Changing a minibinder for a Xanthomonadaceae helicase, one residue at a time

A tyrosine stands in the middle of a strand on this Xanthomonadaceae helicase, flanked by charged residues and close to a helical leucine. A 92-residue minibinder is designed against that site. All structures and binding effects here come from computation, and none has been measured.

The target, possibly one domain of the helicase: MGLIDSLLGHAGEAPVAKLQPELQALLAEGEQVEAAFAFVRDMIVFTDRRLVLINKQGVTAKKVEYRSIPYRSIVMHSLETAGHFDLESDFKLWLSGQPAPIELKLGRGEGSTRLVALLAQHMPR

The starting binder: SEEEEEAFDKLIELLEKKRKKGVSPEDVIALFGELQSKVNYGELRLVIEDDDDDDDDGESTLTVYLALYDENGKPLKSRRIRVYNPEARRRQ

Modelled complex:
């Protein structure tokens, strides 16, 4: 994952058109990437079917975790902003059957509004 | 479902067959992608760890962890397997 590794240090929304070919191995046939967001060690990928979380772990970052999460498994989310200017946001996702949420620290102006909007578009009521 | 669990088992079988010949991280990811196309309800989780030893003795392995959960978060299957990684040797 050459492009993904280069993007992880440059937090923000990643270029979907360039990512689709590199992500193709992770995707079902015909599955389309709708958006991707890169953080320091994490990438969040929205597809037309599911959320894919990519996380580099460990001191040397030689351990990579992929979580394939159907949108229906996401039971709740929350956004807590620090102030009124989107300087920093605490975003949490709760999955069915899992007691601890996934926590994301979203930086100022780095796609936090779009990420939340995309998630809301895929959340069942 | 039984179909999803059978697909999981087939993937593990393929990895075990190729364990000694070697499996690249990219090959594991492609197999994961094929499996997830058959998992419609629960979470599918893959962890790939590069088991680089600190010695360059011509042996490099990946530890692959694969887990399947149902739609209520109940674990259905998991498997951890170590395979040789032929791509680590190309850096030399």
């Amino acid at each position: 994952m050459g492009l993904i590794d280069s993007l992880l240090g440059h937090a923000g929304e990643a270029p979907v058109a360039k990512l689709q070919p590199e992500l193709q191995a992770l995707l079902a046939e015909g599955e389309q990437v709708e958006a991707a967001f890169a953080f320091v060690r994490d990438m969040i990928v929205f597809t037309d079917r599911r959320l894919v979380l990519i996380n580099k772990q460990g001191v040397t970052a030689k351990k990579v975790e992929y979580r394939s999460i159907p949108y229906r498994s996401i039971v709740m989310h929350s956004l807590e902003t620090a102030g009124h200017f989107d300087l920093e946001s605490d975003f949490k996702l709760w999955l069915s059957g899992q007691p601890a949420p996934i926590e994301l620290k979203l930086g100022r102006g780095e796609g936090s509004t779009r990420l939340v909007a995309l998630l809301a578009q895929h959340m069942p009521r | 479902s039984e179909e999803e669990e059978e697909a999981f088992d087939k993937l593990i079988e393929l990895l075990e067959k190729k364990r000694k010949k070697g499996v690249s991280p990219e090959d594991v990811i492609a197999l994961f992608g094929e499996l997830q196309s058959k998992v419609n309800y629960g979470e599918l989780r893959l962890v790939i760890e590069d088991d680089d030893d600190d010695d360059d003795d011509g042996e490099s392995t990946l530890t692959v962890y694969l887990a399947l959960y149902d739609e209520n978060g109940k674990p259905l299957k998991s498997r951890r397997i170590r395979v040789y990684n032929p791509e680590a040797r190309r850096r030399q």

The binder's first strand pairs with the target backbone from K62 to S68, which includes the tyrosine, Y66. Its second helix lies against target A25, L26, A28, R50 and Y66. Every mutation is in the binder, and each mutant is compared with the template, the best design so far.

What does D52L do in the loop after the first strand? Prediction: affinity stays about the same. The aspartate only grazes target K62, and leucine finds no lasting partner, so little seems to depend on this charge.

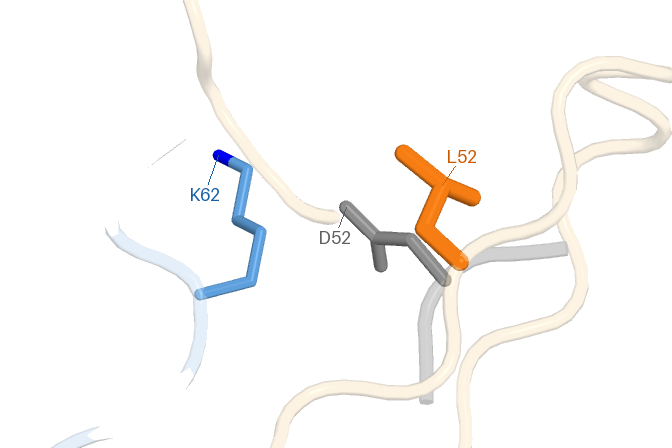
D52L near target K62, with the old side chain in gray, the new one in orange and target residues in blue. The close-ups each come from a single predicted structure, whose polar contacts are dashed; a bond that most other predictions lack is treated as absent in the text.

How does G33F fare in the second helix? Prediction: the modelled interaction holds level. Glycine skims target A25 through A28, whereas phenylalanine rests against L26, L27 and V52. Binder Y41 gains a backbone hydrogen bond to target S73, but binder Q36 loses its bond to the L26 backbone, so gains and losses may cancel.

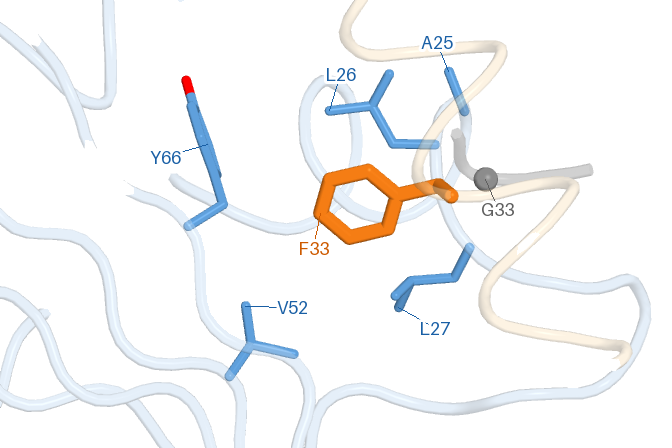
G33F with target A25, L26, L27, V52 and Y66.

What about R45W, on the first strand? Prediction: it is expected to make little difference. Arginine forms a salt bridge with target E65. Tryptophan replaces that with a hydrogen bond and lies against E65 and R67, apparently an even exchange.

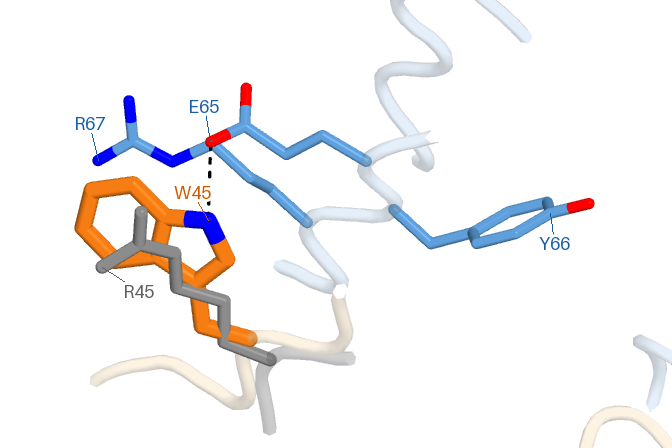
R45W with target E65, Y66 and R67.

What follows from V47T, further along the strand? Prediction: the mutant is a comparable predicted binder. Valine touches target K63 and E65, while threonine keeps only K63. Both branch at the beta carbon, a shape that suits strands, which may explain the tolerance.

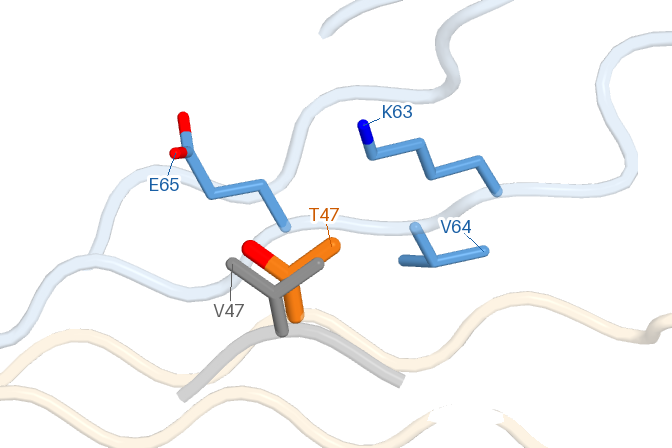
V47T with target K63, V64 and E65.

How does its neighbour respond to I48K? Prediction: the modelled interaction gets weaker. The backbone hydrogen bond to target V64 survives, but the second helix rearranges its contacts. Binder F32 leaves target Y66, and binder Q36 loses hydrogen bonds to L26 and S68. New contacts from binder E26 to target A25 and L26, and from binder I29 to R50, do not compensate. Isoleucine may help seat the helix against the strand, a job poorly suited to charged lysine.

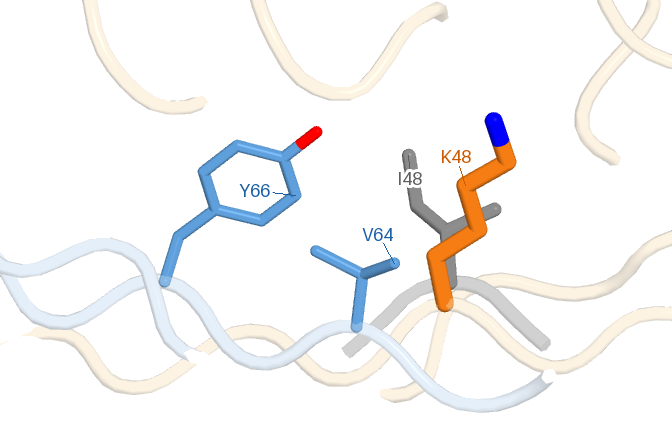
I48K with target V64 and Y66.

What happens with E43S, just before the strand? Prediction: no real change in affinity. Glutamate makes a salt bridge with target R67, a hydrogen bond with Q98 and a contact with I69. Serine merely brushes S68 through P70. New hydrogen bonds from binder N40 to target R49, and from binder N72 to target G97, may cover the loss.

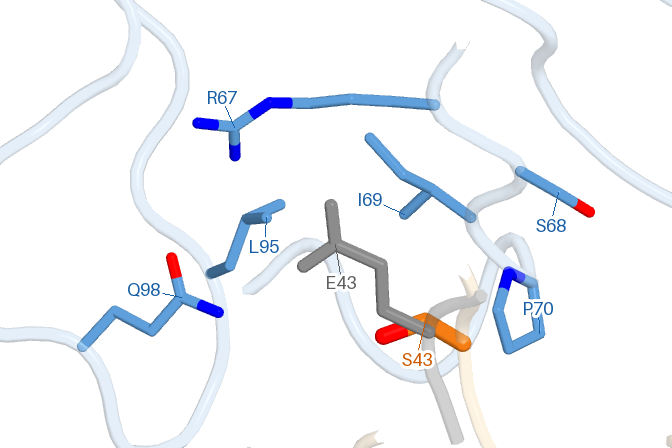
E43S with target R67, S68, I69, P70, L95 and Q98.

Where does I29M, in the second helix, leave the design? Prediction: about where it was. Methionine gives up isoleucine's contact with target A25 but still meets L26 and Y66. Either hydrophobic side chain seems able to cover that pair.

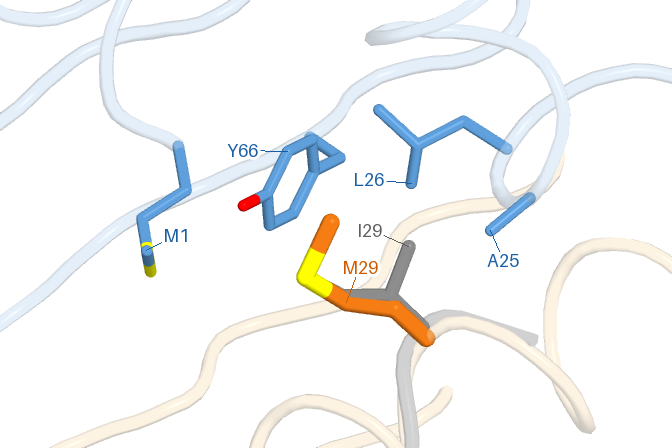
I29M with target M1, A25, L26 and Y66.

What does R45T do on the strand? Prediction: it is expected neither to help nor to hurt. Threonine touches target E65 without a salt bridge. Binder E43 also loses its bridge to R67 and gains a hydrogen bond to target S73. Together with R45W, this suggests that position 45 needs no positive charge.

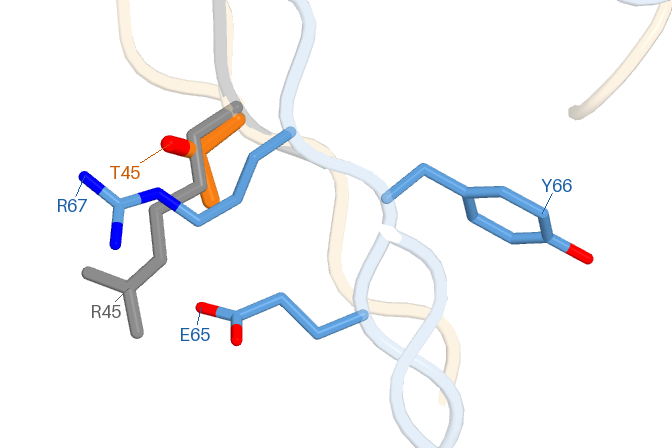
R45T with target E65, Y66 and R67.

And L44Y, at the start of the strand? Prediction: affinity is essentially unchanged. Both residues bond to target S68 through the backbone, which requires no particular side chain. Binder F32 slips off Y66, Q36 loses its L26 bond and R45 stops resting on E65, with no evident cost. Since the F32 and L26 losses also occur in I48K, they probably cannot explain that result alone.

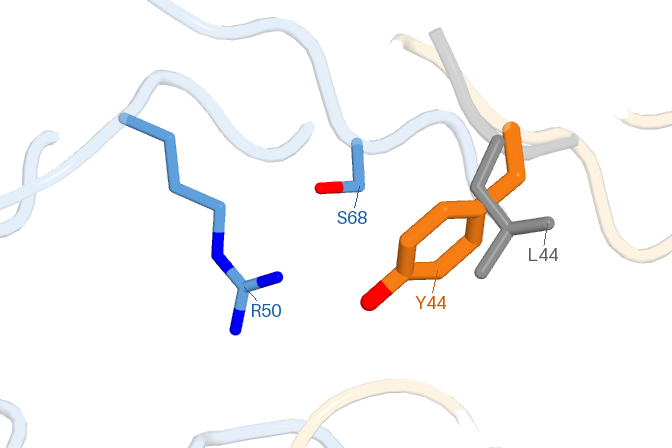
L44Y with target R50 and S68.

How does Q36M play out in the second helix? Prediction: predicted affinity increases, and this mutant becomes the template. Glutamine hydrogen-bonds to target R50, S68 and the backbone of L26. Methionine nestles against all three and has a backbone hydrogen bond to R50. The likely advantage is a flexible, nonpolar chain that covers the leucine and the arginine's hydrocarbon stem without the cost of pulling an amide out of water.

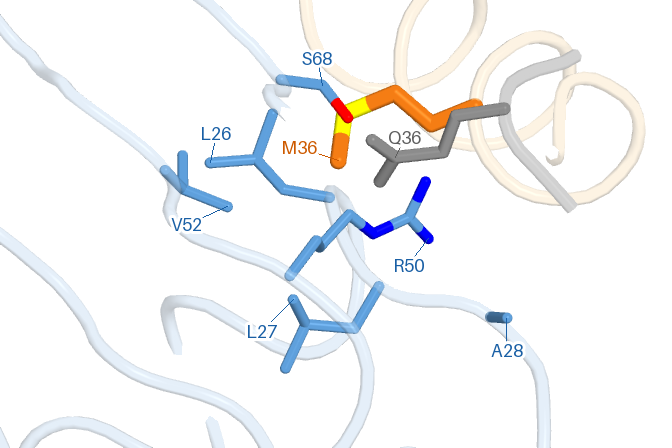
Q36M with target L26, L27, A28, R50, V52 and S68.

What comes of S37L, next door? Prediction: the mutant is a poorer predicted binder. Serine sits against target A28. Leucine instead takes up L26 and R50, including a backbone hydrogen bond to R50. Binder M36 loses that same bond, and both M36 and F32 lose L26, although binder E43 picks up target L95. The larger side chain appears to shift the helix and displace its neighbours.

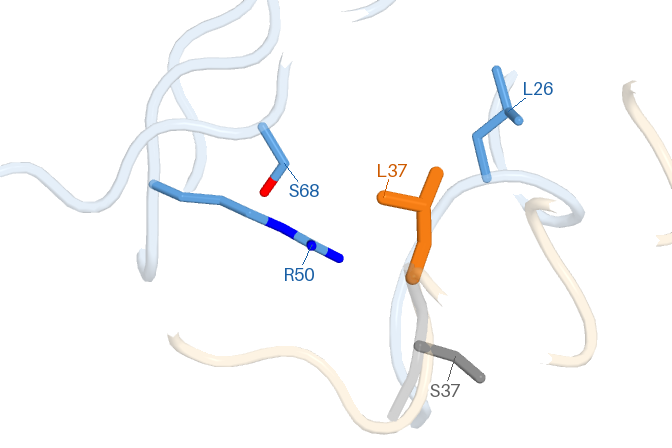
S37L with target L26, R50 and S68, with the old binder overlaid on the new pose.

What is the effect of E49Q on the strand? Prediction: the modelled interaction is much the same. Glutamate and glutamine both lie against target K63. The glutamate has no salt bridge there, so removing its charge probably sacrifices little.

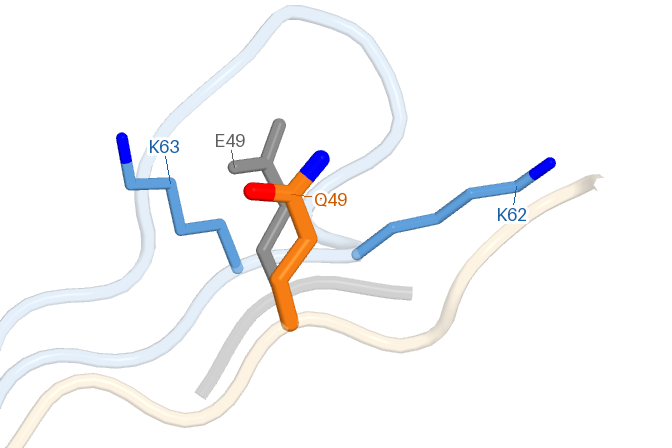
E49Q with target K62 and K63.

How does the helix take G33S? Prediction: affinity barely moves. Where glycine makes glancing contact with target A25 and L26, serine touches L26 and hydrogen-bonds to the L26 and L27 backbone. As with phenylalanine, extra contacts here bring no clear predicted gain.

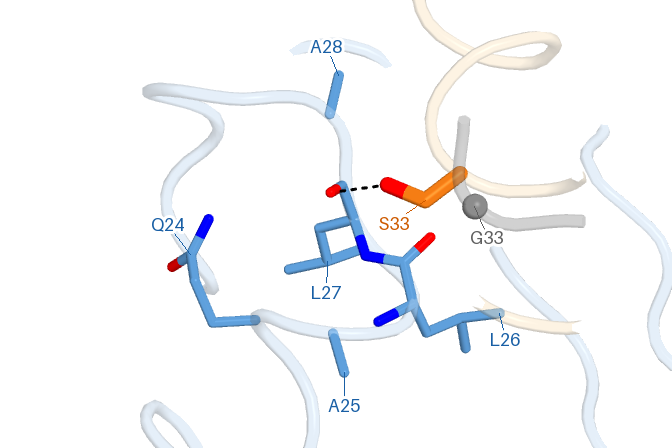
G33S with target Q24 through A28.

What does E43H do in the loop? Prediction: it binds about as well as the template in the model. Histidine drops the links to target R67 and I69 and leans on L95 and Q98. Elsewhere, binder D52 gains a salt bridge to target K62, and binder G73 a backbone hydrogen bond to Q98, perhaps balancing the exchange.

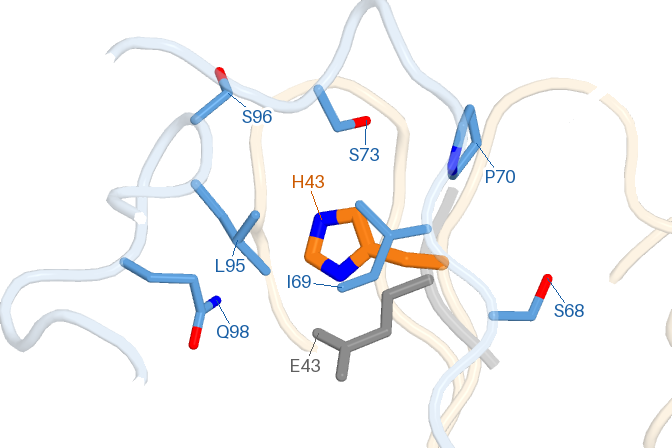
E43H with target S68, I69, P70, S73, L95, S96 and Q98.

And E43T, at the same position? Prediction: affinity remains similar. Threonine retains the contact with target I69 but neither polar link, to R67 or Q98. With serine and histidine also tolerated, the salt bridge looks dispensable, perhaps because water competes well for these charges.

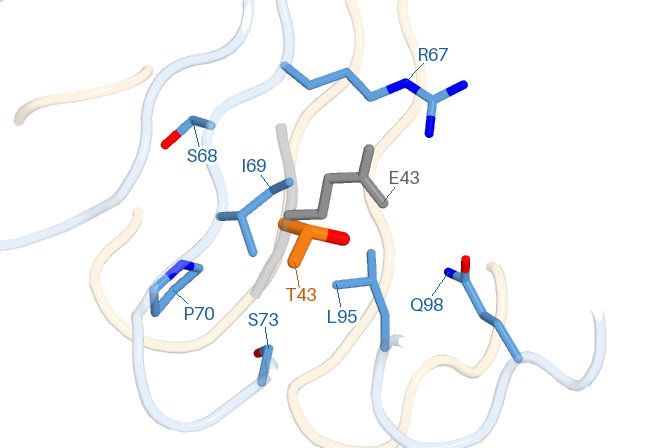
E43T with target R67, S68, I69, P70, S73, L95 and Q98.

What happens with V39R, in the loop after the second helix? Prediction: it is expected to help, and it joins Q36M in the template. Valine only just reaches target R50, and arginine has no persistent target contact. Binder N40 gains a hydrogen bond to R50, while binder F32 loses Y66 and binder Y41 loses R72. The loop may settle differently, but the contacts do not clearly explain the improvement.

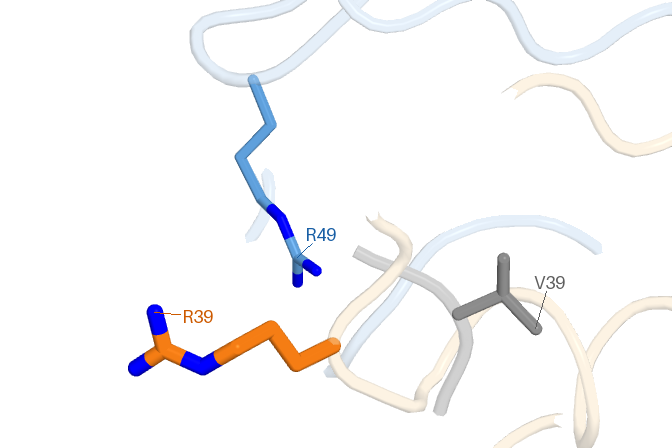
V39R near target R49, with the old binder overlaid on the new pose.

The best design is Q36M+V39R, a far better predicted binder than the start, with a confidently modelled interface.

Its sequence: SEEEEEAFDKLIELLEKKRKKGVSPEDVIALFGELMSKRNYGELRLVIEDDDDDDDDGESTLTVYLALYDENGKPLKSRRIRVYNPEARRRQ

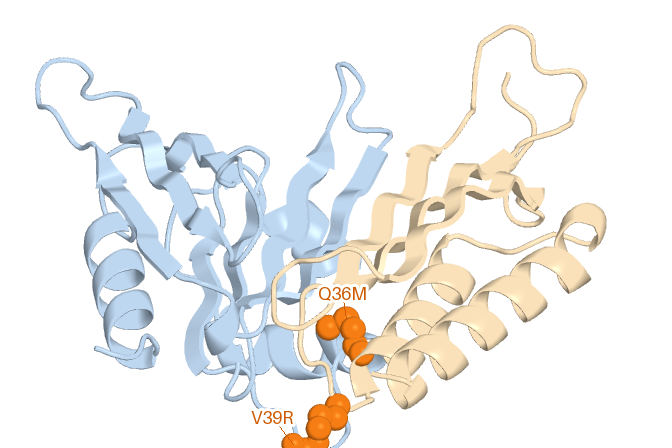
The final complex, with the target in pale blue, the binder in pale orange and the changed side chains as orange spheres.

For this target, the predictions favor a paired strand backed by a largely hydrophobic helix face. Binder L44, L46, I48 and D50 hydrogen-bond through their backbones to target S68, Y66, V64 and K62. Binder I29 and L46 cover Y66, while I29, F32 and M36 gather around target L26. Position 29 accepts isoleucine or methionine, and position 36 does better with methionine than glutamine. In the following loop, arginine is preferred to valine at 39, possibly indirectly, with binder K38 and N40 bonding to target R49 and R50.

The predictions also favor keeping isoleucine at 48 and a small side chain at 37, avoiding lysine at the first and leucine's bulk at the second. Positions 33, 43, 44, 45, 47, 49 and 52 tolerate the substitutions tried, and the salt bridges to target E65 and R67 appear optional.